Minibinder design against the VPS28 C-terminal domain

The target was the C-terminal domain of vacuolar protein sorting-associated protein 28 homolog (VPS28) from Schizosaccharomyces pombe.

Target sequence: SIAKSIAGLVQNFITTLDAIRLNFIAKDQLHPLLSELIVSMDDLTESLKIQVSCRNKLVQWLIKINNMNITDQLNDVEKRELLYDLEQAYAECYSLL

Starting binder: QSFSDEERARFRLELRQRIREAGISDPEEIAEAIDEFLEERGMEDLEDTTAFVLDFIIEVFLN

Folding the sequences together gives this model.
């Protein structure tokens, strides 16, 4: 249903943003969060037949994180950039819905 | 079809009260309660139903 899709997306944005703000920035913490976020975004945008430009940036982040070593964490610059990109993505999704 | 500002405000308060009385806090249960509320009132296909649901979910999840 549309309500379940919207709730899933909002929950995934909040969870991912909160985790990063609490410094859960290791590969094994971020990869599943970002993956679930992108999946929930795709589920909603396919259901509504819309496109979201922020998706490409989030996929780029997922690819980068996937290529990290298992012991790696994002550095401070990457953390700030990811937070900004996620906040912009949330704002775009909100504006399109 | 769309609904008025008064209907939107009334429906929002009714839905919040229903969720509060049921003691629901889990996001999946909240989504199910929203679905039931919309179905009961025939709101599933209204033009501005998506915006209503989004605003409600954001308010409940962030407040």
């Amino acid at each position: 249903s549309i309500a379940k899709s919207i709730a899933g997306l909002v929950q995934n944005f909040i969870t991912t943003l909160d985790a990063i703000r609490l410094n859960f920035i290791a590969k094994d913490q971020l990869h599943p969060l970002l993956s679930e976020l992108i999946v929930s975004m795709d589920d909603l945008t396919e259901s509504l037949k819309i496109q979201v430009s922020c998706r490409n940036k989030l996929v780029q982040w997922l690819i980068k994180i996937n290529n990290m070593n298992i012991t790696d964490q994002l550095n401070d610059v990457e953390k700030r950039e990811l937070l900004y990109d996620l906040e912009q993505a949330y704002a775009e999704c909100y504006s399109l819905l | 079809q769309s609904f008025s500002d008064e209907e939107r405000a009334r429906f929002r308060l009714e839905l919040r009260q229903r969720i509060r009385e049921a003691g629901i806090s889990d996001p999946e249960e909240i989504a199910e309660a929203i679905d039931e509320f919309l179905e009961e009132r025939g709101m599933e296909d209204l033009e501005d139903t998506t915006a209503f649901v989004l605003d409600f979910i954001i308010e409940v999840f962030l407040n």

All structures and binding effects here were computed, and only experiments could confirm them.

1. Benchmarked against the starting design, the first template, L46S+D55E ranked about equally for predicted binding. The changes made a binder loop residue polar and lengthened an acidic side chain in helix 3. Neither design could be placed reliably on the target, leaving no contacts to compare, and the template was kept.

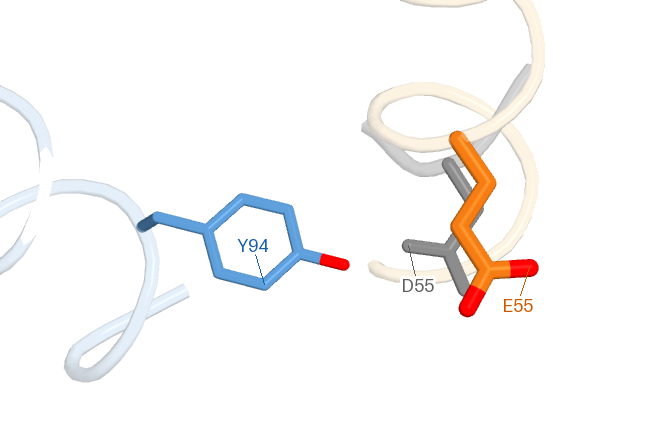
D55E near target Tyr94, with the old side chain in gray, the new one in orange and the target in blue. These views use one predicted model apiece and draw its polar contacts as dashes; the text follows the consensus of the predictions, so the two can differ.

2. Carrying I58V, the binder was predicted to attach more firmly. It now took up a well-defined position, with Val58 in helix 3 resting against target Val10. Valine keeps isoleucine's branched, hydrophobic character but is one carbon smaller, which may have let the helix settle. This candidate became the template.

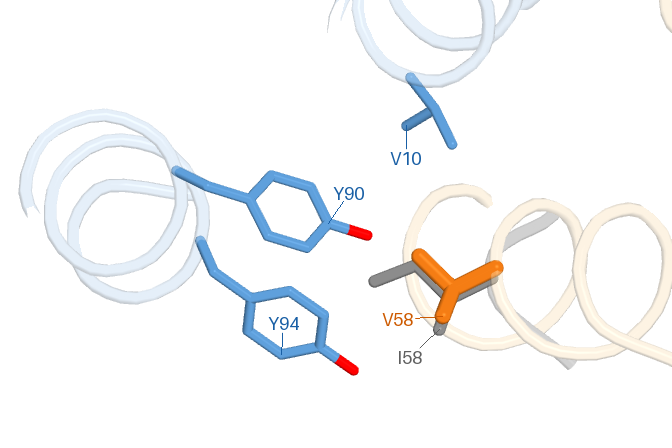
I58V with target Val10, Tyr90 and Tyr94.

3. Per the model, L54F probably lowered affinity. Leu54 in binder helix 3 lay against target Ile6, Tyr94 and Leu97, and phenylalanine also reached Val10. Binder Thr50 and Asp55 gained packing against target Leu48 and Tyr94, respectively, but binder Val58 left Val10 for Tyr90. The ring apparently displaced a useful neighbour, and the change was dropped.

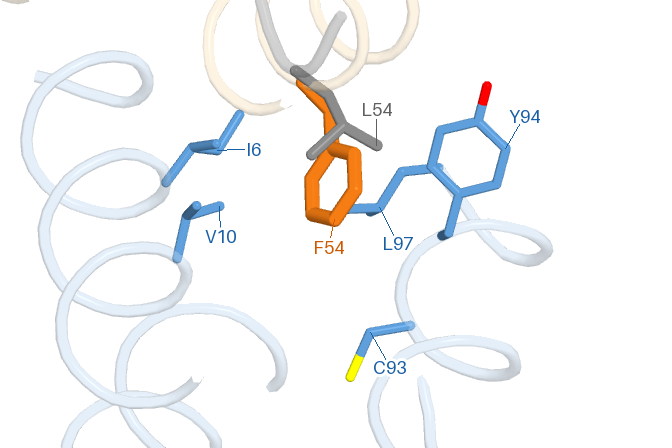
L54F among target Ile6, Val10, Tyr94 and Leu97.

4. Against the template, A31L+D55F ranked far lower for predicted binding. Ala31 in binder helix 2 had sat against target Ala3 and Lys4, while binder Asp55 had hydrogen-bonded to target Tyr94. The candidate had no dependable placement and was discarded. Crowding at position 31, loss of the hydrogen bond, or both could have been responsible.

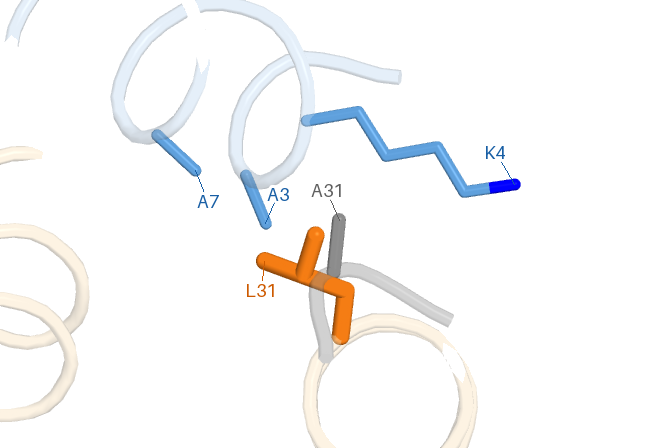
A31L with target Ala3, Lys4 and Ala7.

5. With D55L+F61W, the binder was expected to hold less firmly. Leucine could not keep Asp55's hydrogen bond to target Tyr94, and tryptophan enlarged a helix 3 residue that had covered target Ala7, Val10, Gln11 and Ile14. Either might explain why the binder's position became uncertain. The template stayed.

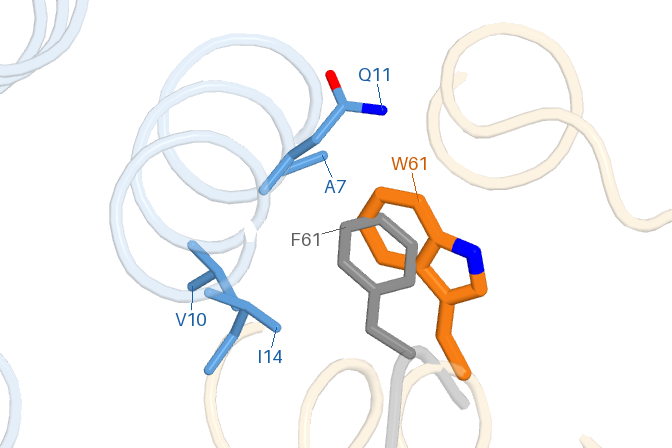
F61W with target Ala7, Val10, Gln11 and Ile14.

6. The model indicated that E32D+T50I probably reduced affinity. In binder helix 2, Glu32's packing against target Lys4 gave way to a salt bridge from Asp32. In helix 3, Ile50 kept threonine's contact with target Leu97 and added Leu48. Binder Leu62 also reached target Tyr90, but binder Ala31 and Phe61 lost target Ala3 and Gln11, respectively. Those losses may have outweighed the gains, and the pair was not kept.

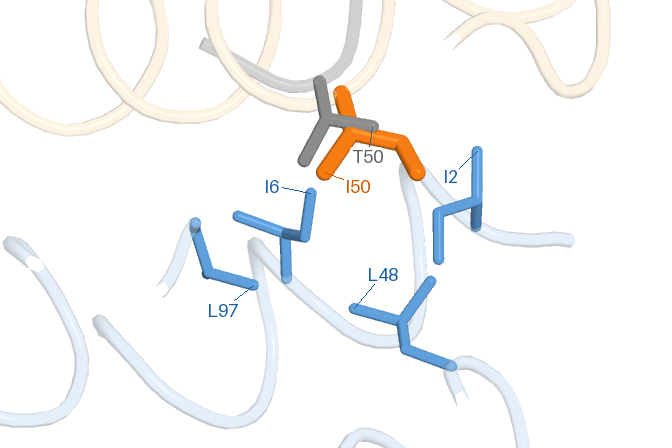
T50I with target Ile2, Ile6, Leu48 and Leu97.

7. Compared with the template, S25T+A51S ranked higher for predicted binding. Binder position 25, in a loop, made no lasting target contact in either form, and position 51 in helix 3 only grazed target Leu97 before and after. The contacts did not explain the gain. Both changes were carried forward.

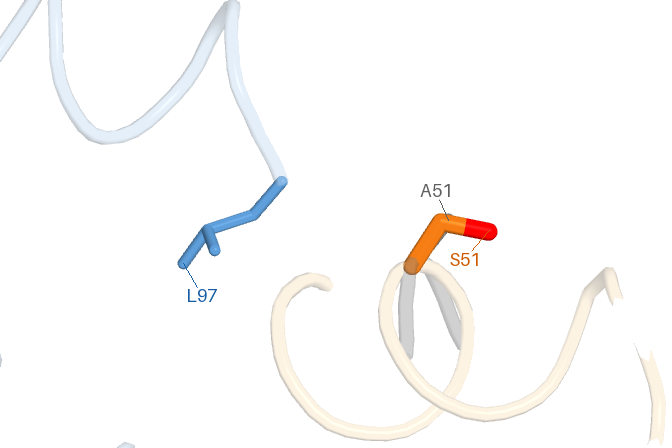
A51S beside target Leu97.

8. Carrying V53I+F61L, the binder was predicted to grip the target more firmly. In helix 3, Ile53 met target Ala3 and Ile6 as valine had, while Leu61 kept target Val10 and Gln11 but gave up Ala7. Fuller hydrophobic packing at 53 or an easier fit without the ring at 61 may have helped. The pair entered the template together.

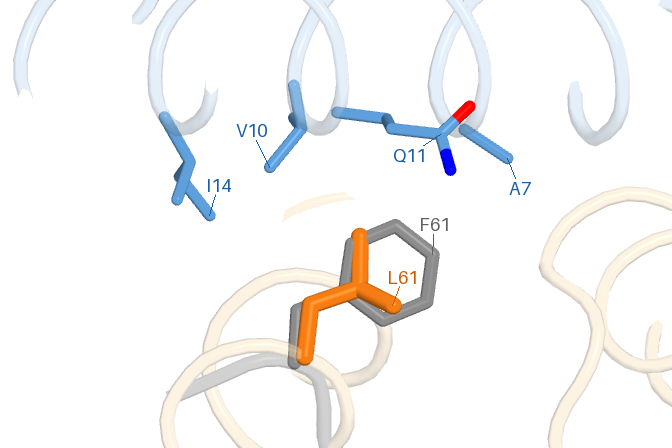
F61L with target Ala7, Val10, Gln11 and Ile14.

9. Per the model, S51Y probably weakened affinity. Binder Ser51 had only brushed target Leu97, whereas tyrosine lay against both Tyr94 and Leu97. Next door, binder Thr50 exchanged its packing against Leu97 for a hydrogen bond to that residue's backbone. The bulky ring may have disturbed this end of the helix, and serine was retained.

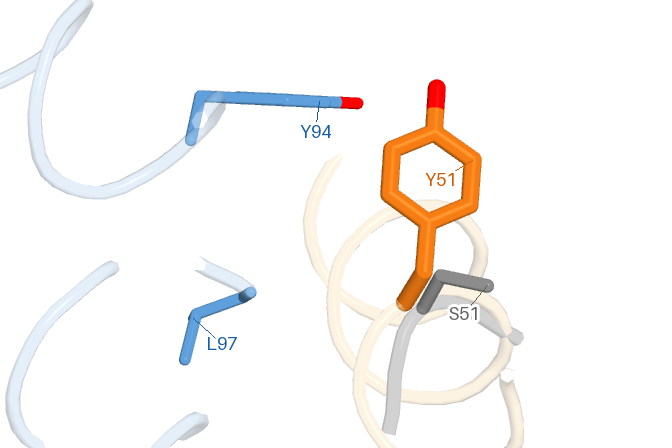
S51Y with target Tyr94 and Leu97.

10. Benchmarked against the current template, L54F ranked lower for predicted binding. The ring kept leucine's partners and added target Val10 and Tyr90, and binder Thr50 reached target Leu48. However, binder Pro27 and Leu61 both lost target Gln11, suggesting that extra bulk here shifted the binder elsewhere. The template was unchanged.

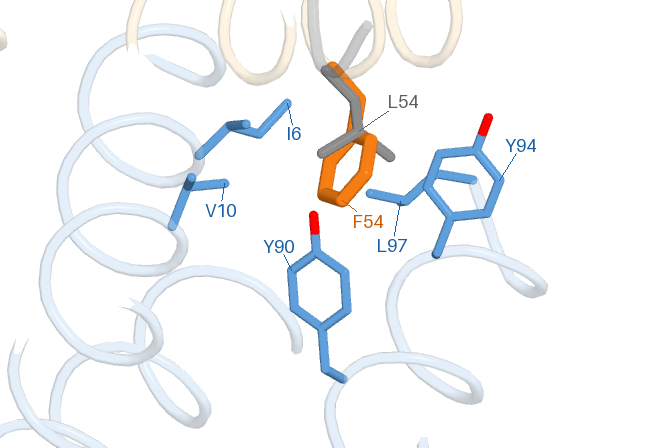
L54F with target Ile6, Val10, Tyr90, Tyr94 and Leu97.

11. With V58F, the binder was expected to attach far less firmly. Binder Val58 had rested on target Val10, whereas Phe58 met target Tyr90 instead. Together with the earlier gain from trimming isoleucine, this suggested that the space beside Val10 suited a small hydrophobic side chain. Valine stayed.

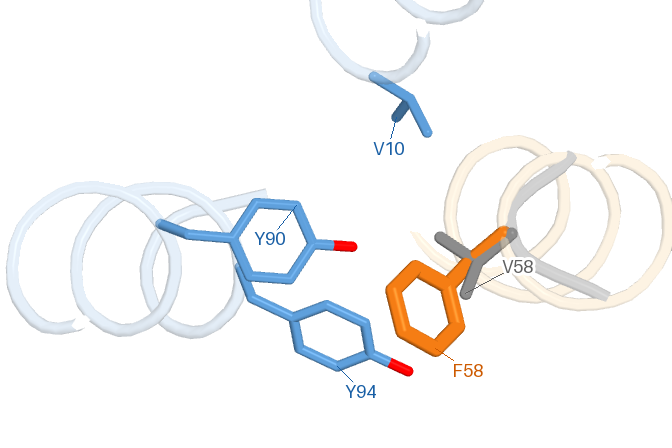
V58F with target Val10, Tyr90 and Tyr94.

12. According to the model, P27Q+I57M probably lowered affinity sharply. Gln27 in binder helix 2 kept proline's contact with target Gln11 and added Ala7. In helix 3, Ile57 had spanned target Ile6, Ala7 and Val10, but methionine held only Ala7. Binder Ile34 and Thr50 also lost target Ala3 and Leu97, respectively. Poorer hydrophobic packing was a plausible cause, though neither change was tested alone. Both were dropped.

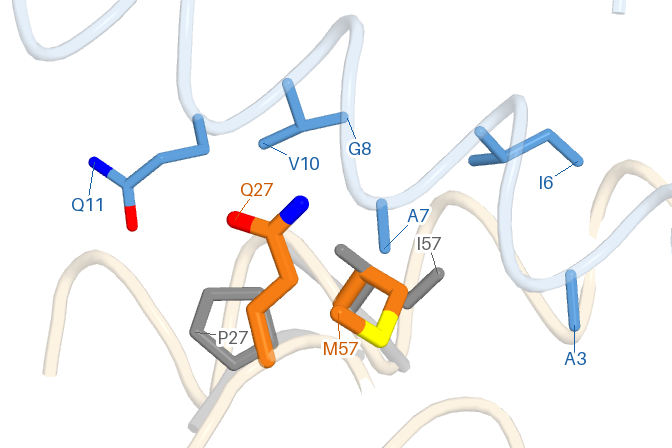
P27Q+I57M with target Ala3, Ile6, Ala7, Val10 and Gln11.

13. Set against the template, D55Q ranked lower for predicted binding. Binder Asp55's hydrogen bond to target Tyr94 dwindled to a glancing contact, and binder Leu61 lost target Gln11. Glutamine can form hydrogen bonds too, so aspartate's shorter reach or its charge probably mattered. Aspartate was kept.

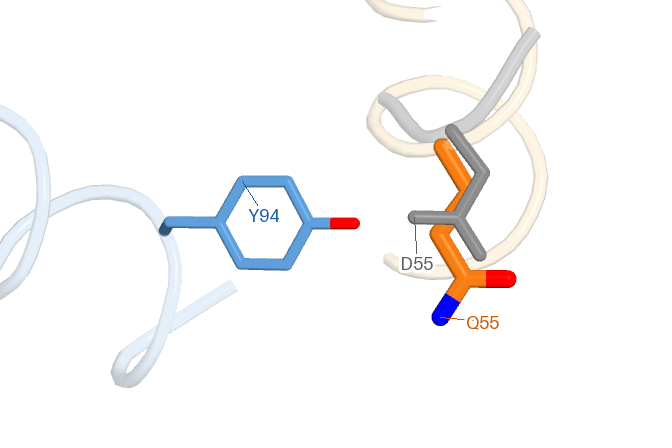
D55Q beside target Tyr94.

14. Carrying E32D+I57V, the binder was predicted to attach about as firmly as the template. Asp32 kept the salt bridge to target Lys4 without glutamate's additional packing, and Val57 still spanned target Ile6, Ala7 and Val10. The shorter side chains seemed to preserve the essential chemistry, but the template was not replaced.

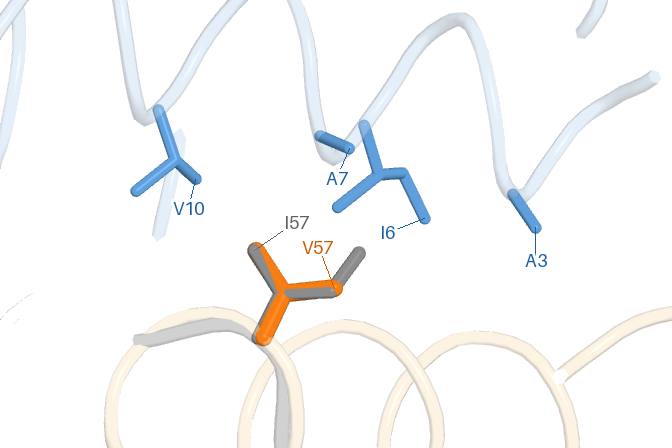
I57V with target Ala3, Ile6, Ala7 and Val10.

15. Per the model, A31Q+E32G probably caused a large fall in affinity. Binder Ala31 had fitted against target Ala3 and Lys4, and Glu32 had leaned on and salt-bridged that lysine. The candidate could not be positioned reliably and was set aside. Glutamine may have been too large, while glycine removed the charge and may have loosened helix 2.

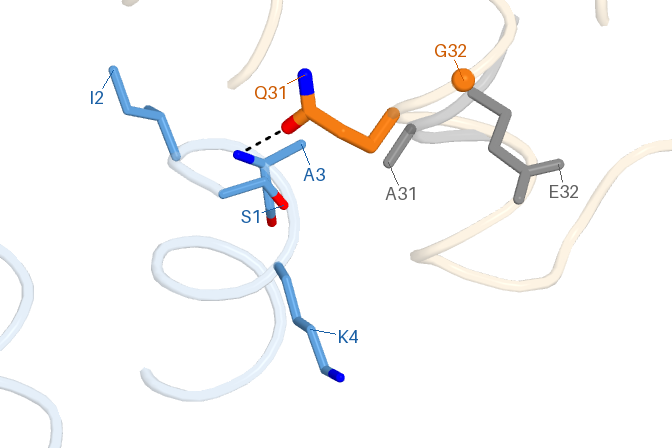
A31Q+E32G near target Ser1, Ile2, Ala3 and Lys4, with the old binder overlaid on the new pose.

16. Benchmarked against the template, T50I+L62S ranked higher for predicted binding. Binder Ile50 touched target Leu97 as threonine had, while Ser62, late in helix 3, only skimmed target Ile14, where leucine had made full contact. A more hydrophobic partner for Leu97 may have helped, but T50I had also appeared in candidate 6, so its own contribution was uncertain. This candidate became the template.

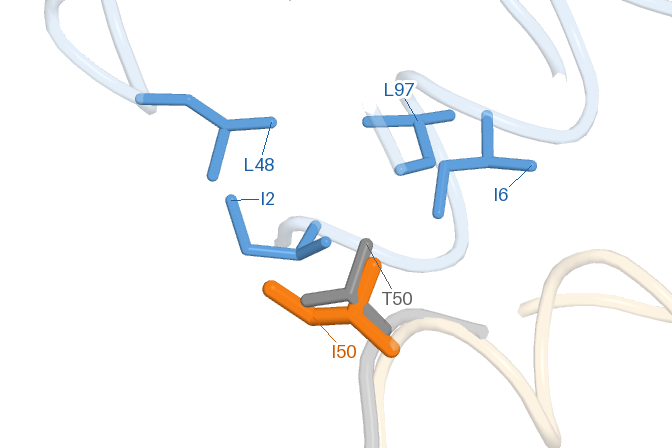
T50I near target Ile2, Ile6, Leu48 and Leu97.

17. With L54F on this template, the binder was expected to attach less firmly. Phenylalanine again added target Val10 to leucine's partners, Ile6, Tyr94 and Leu97. No lost contact explained the drop, although the same result on three templates suggested that the ring fitted less well. Leucine was retained.

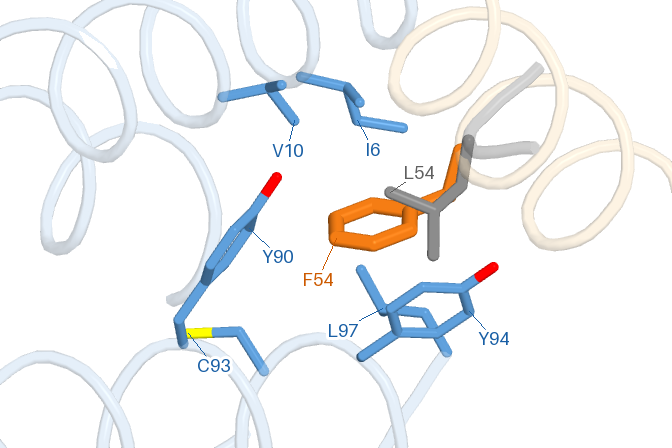
L54F with target Ile6, Val10, Tyr90, Cys93, Tyr94 and Leu97.

The best design was candidate 16, carrying S25T+T50I+A51S+V53I+I58V+F61L+L62S. It ranked far above the start for predicted binding and had a confidently modelled interface.

Final binder: QSFSDEERARFRLELRQRIREAGITDPEEIAEAIDEFLEERGMEDLEDTISFILDFIVEVLSN

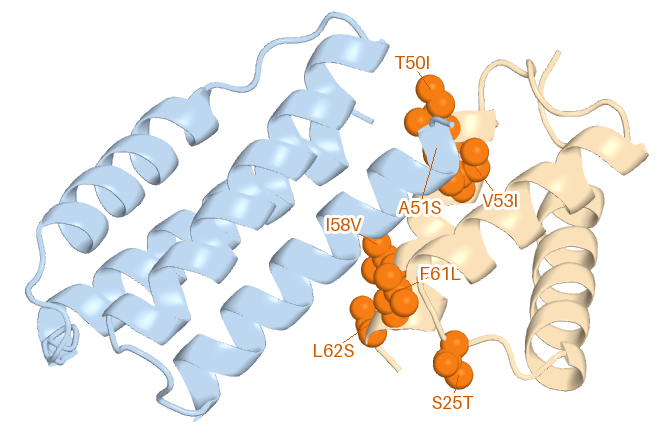
The final complex, with the target in pale blue, the binder in pale orange and side chains that differ from the start as orange spheres.

For this target, the predictions favoured an aliphatic face on binder helix 3. Ile50, Ile53, Leu54, Ile57, Val58 and Leu61 together covered target Ala3, Ile6, Ala7, Val10, Gln11, Tyr94 and Leu97. Single changes gave the clearest preferences: leucine at 54, the small valine at 58, and aspartate at 55 to hydrogen-bond with target Tyr94. Paired changes suggested a branched isoleucine or valine at 57 and, on helix 2, a small residue at 31 and an acidic one at 32 facing target Lys4. Binder Pro27, Glu28 and Ile34 added packing, and Asp35 hydrogen-bonded to target Ser1.

The predictions disfavoured aromatic rings at binder positions 51, 54 and 58, and glutamine at 55. Less certainly, they disfavoured bulk at 31, glycine at 32, hydrophobic residues at 55 and methionine at 57. Side chains that fitted without displacing their neighbours generally fared better than larger ones that touched more of the target.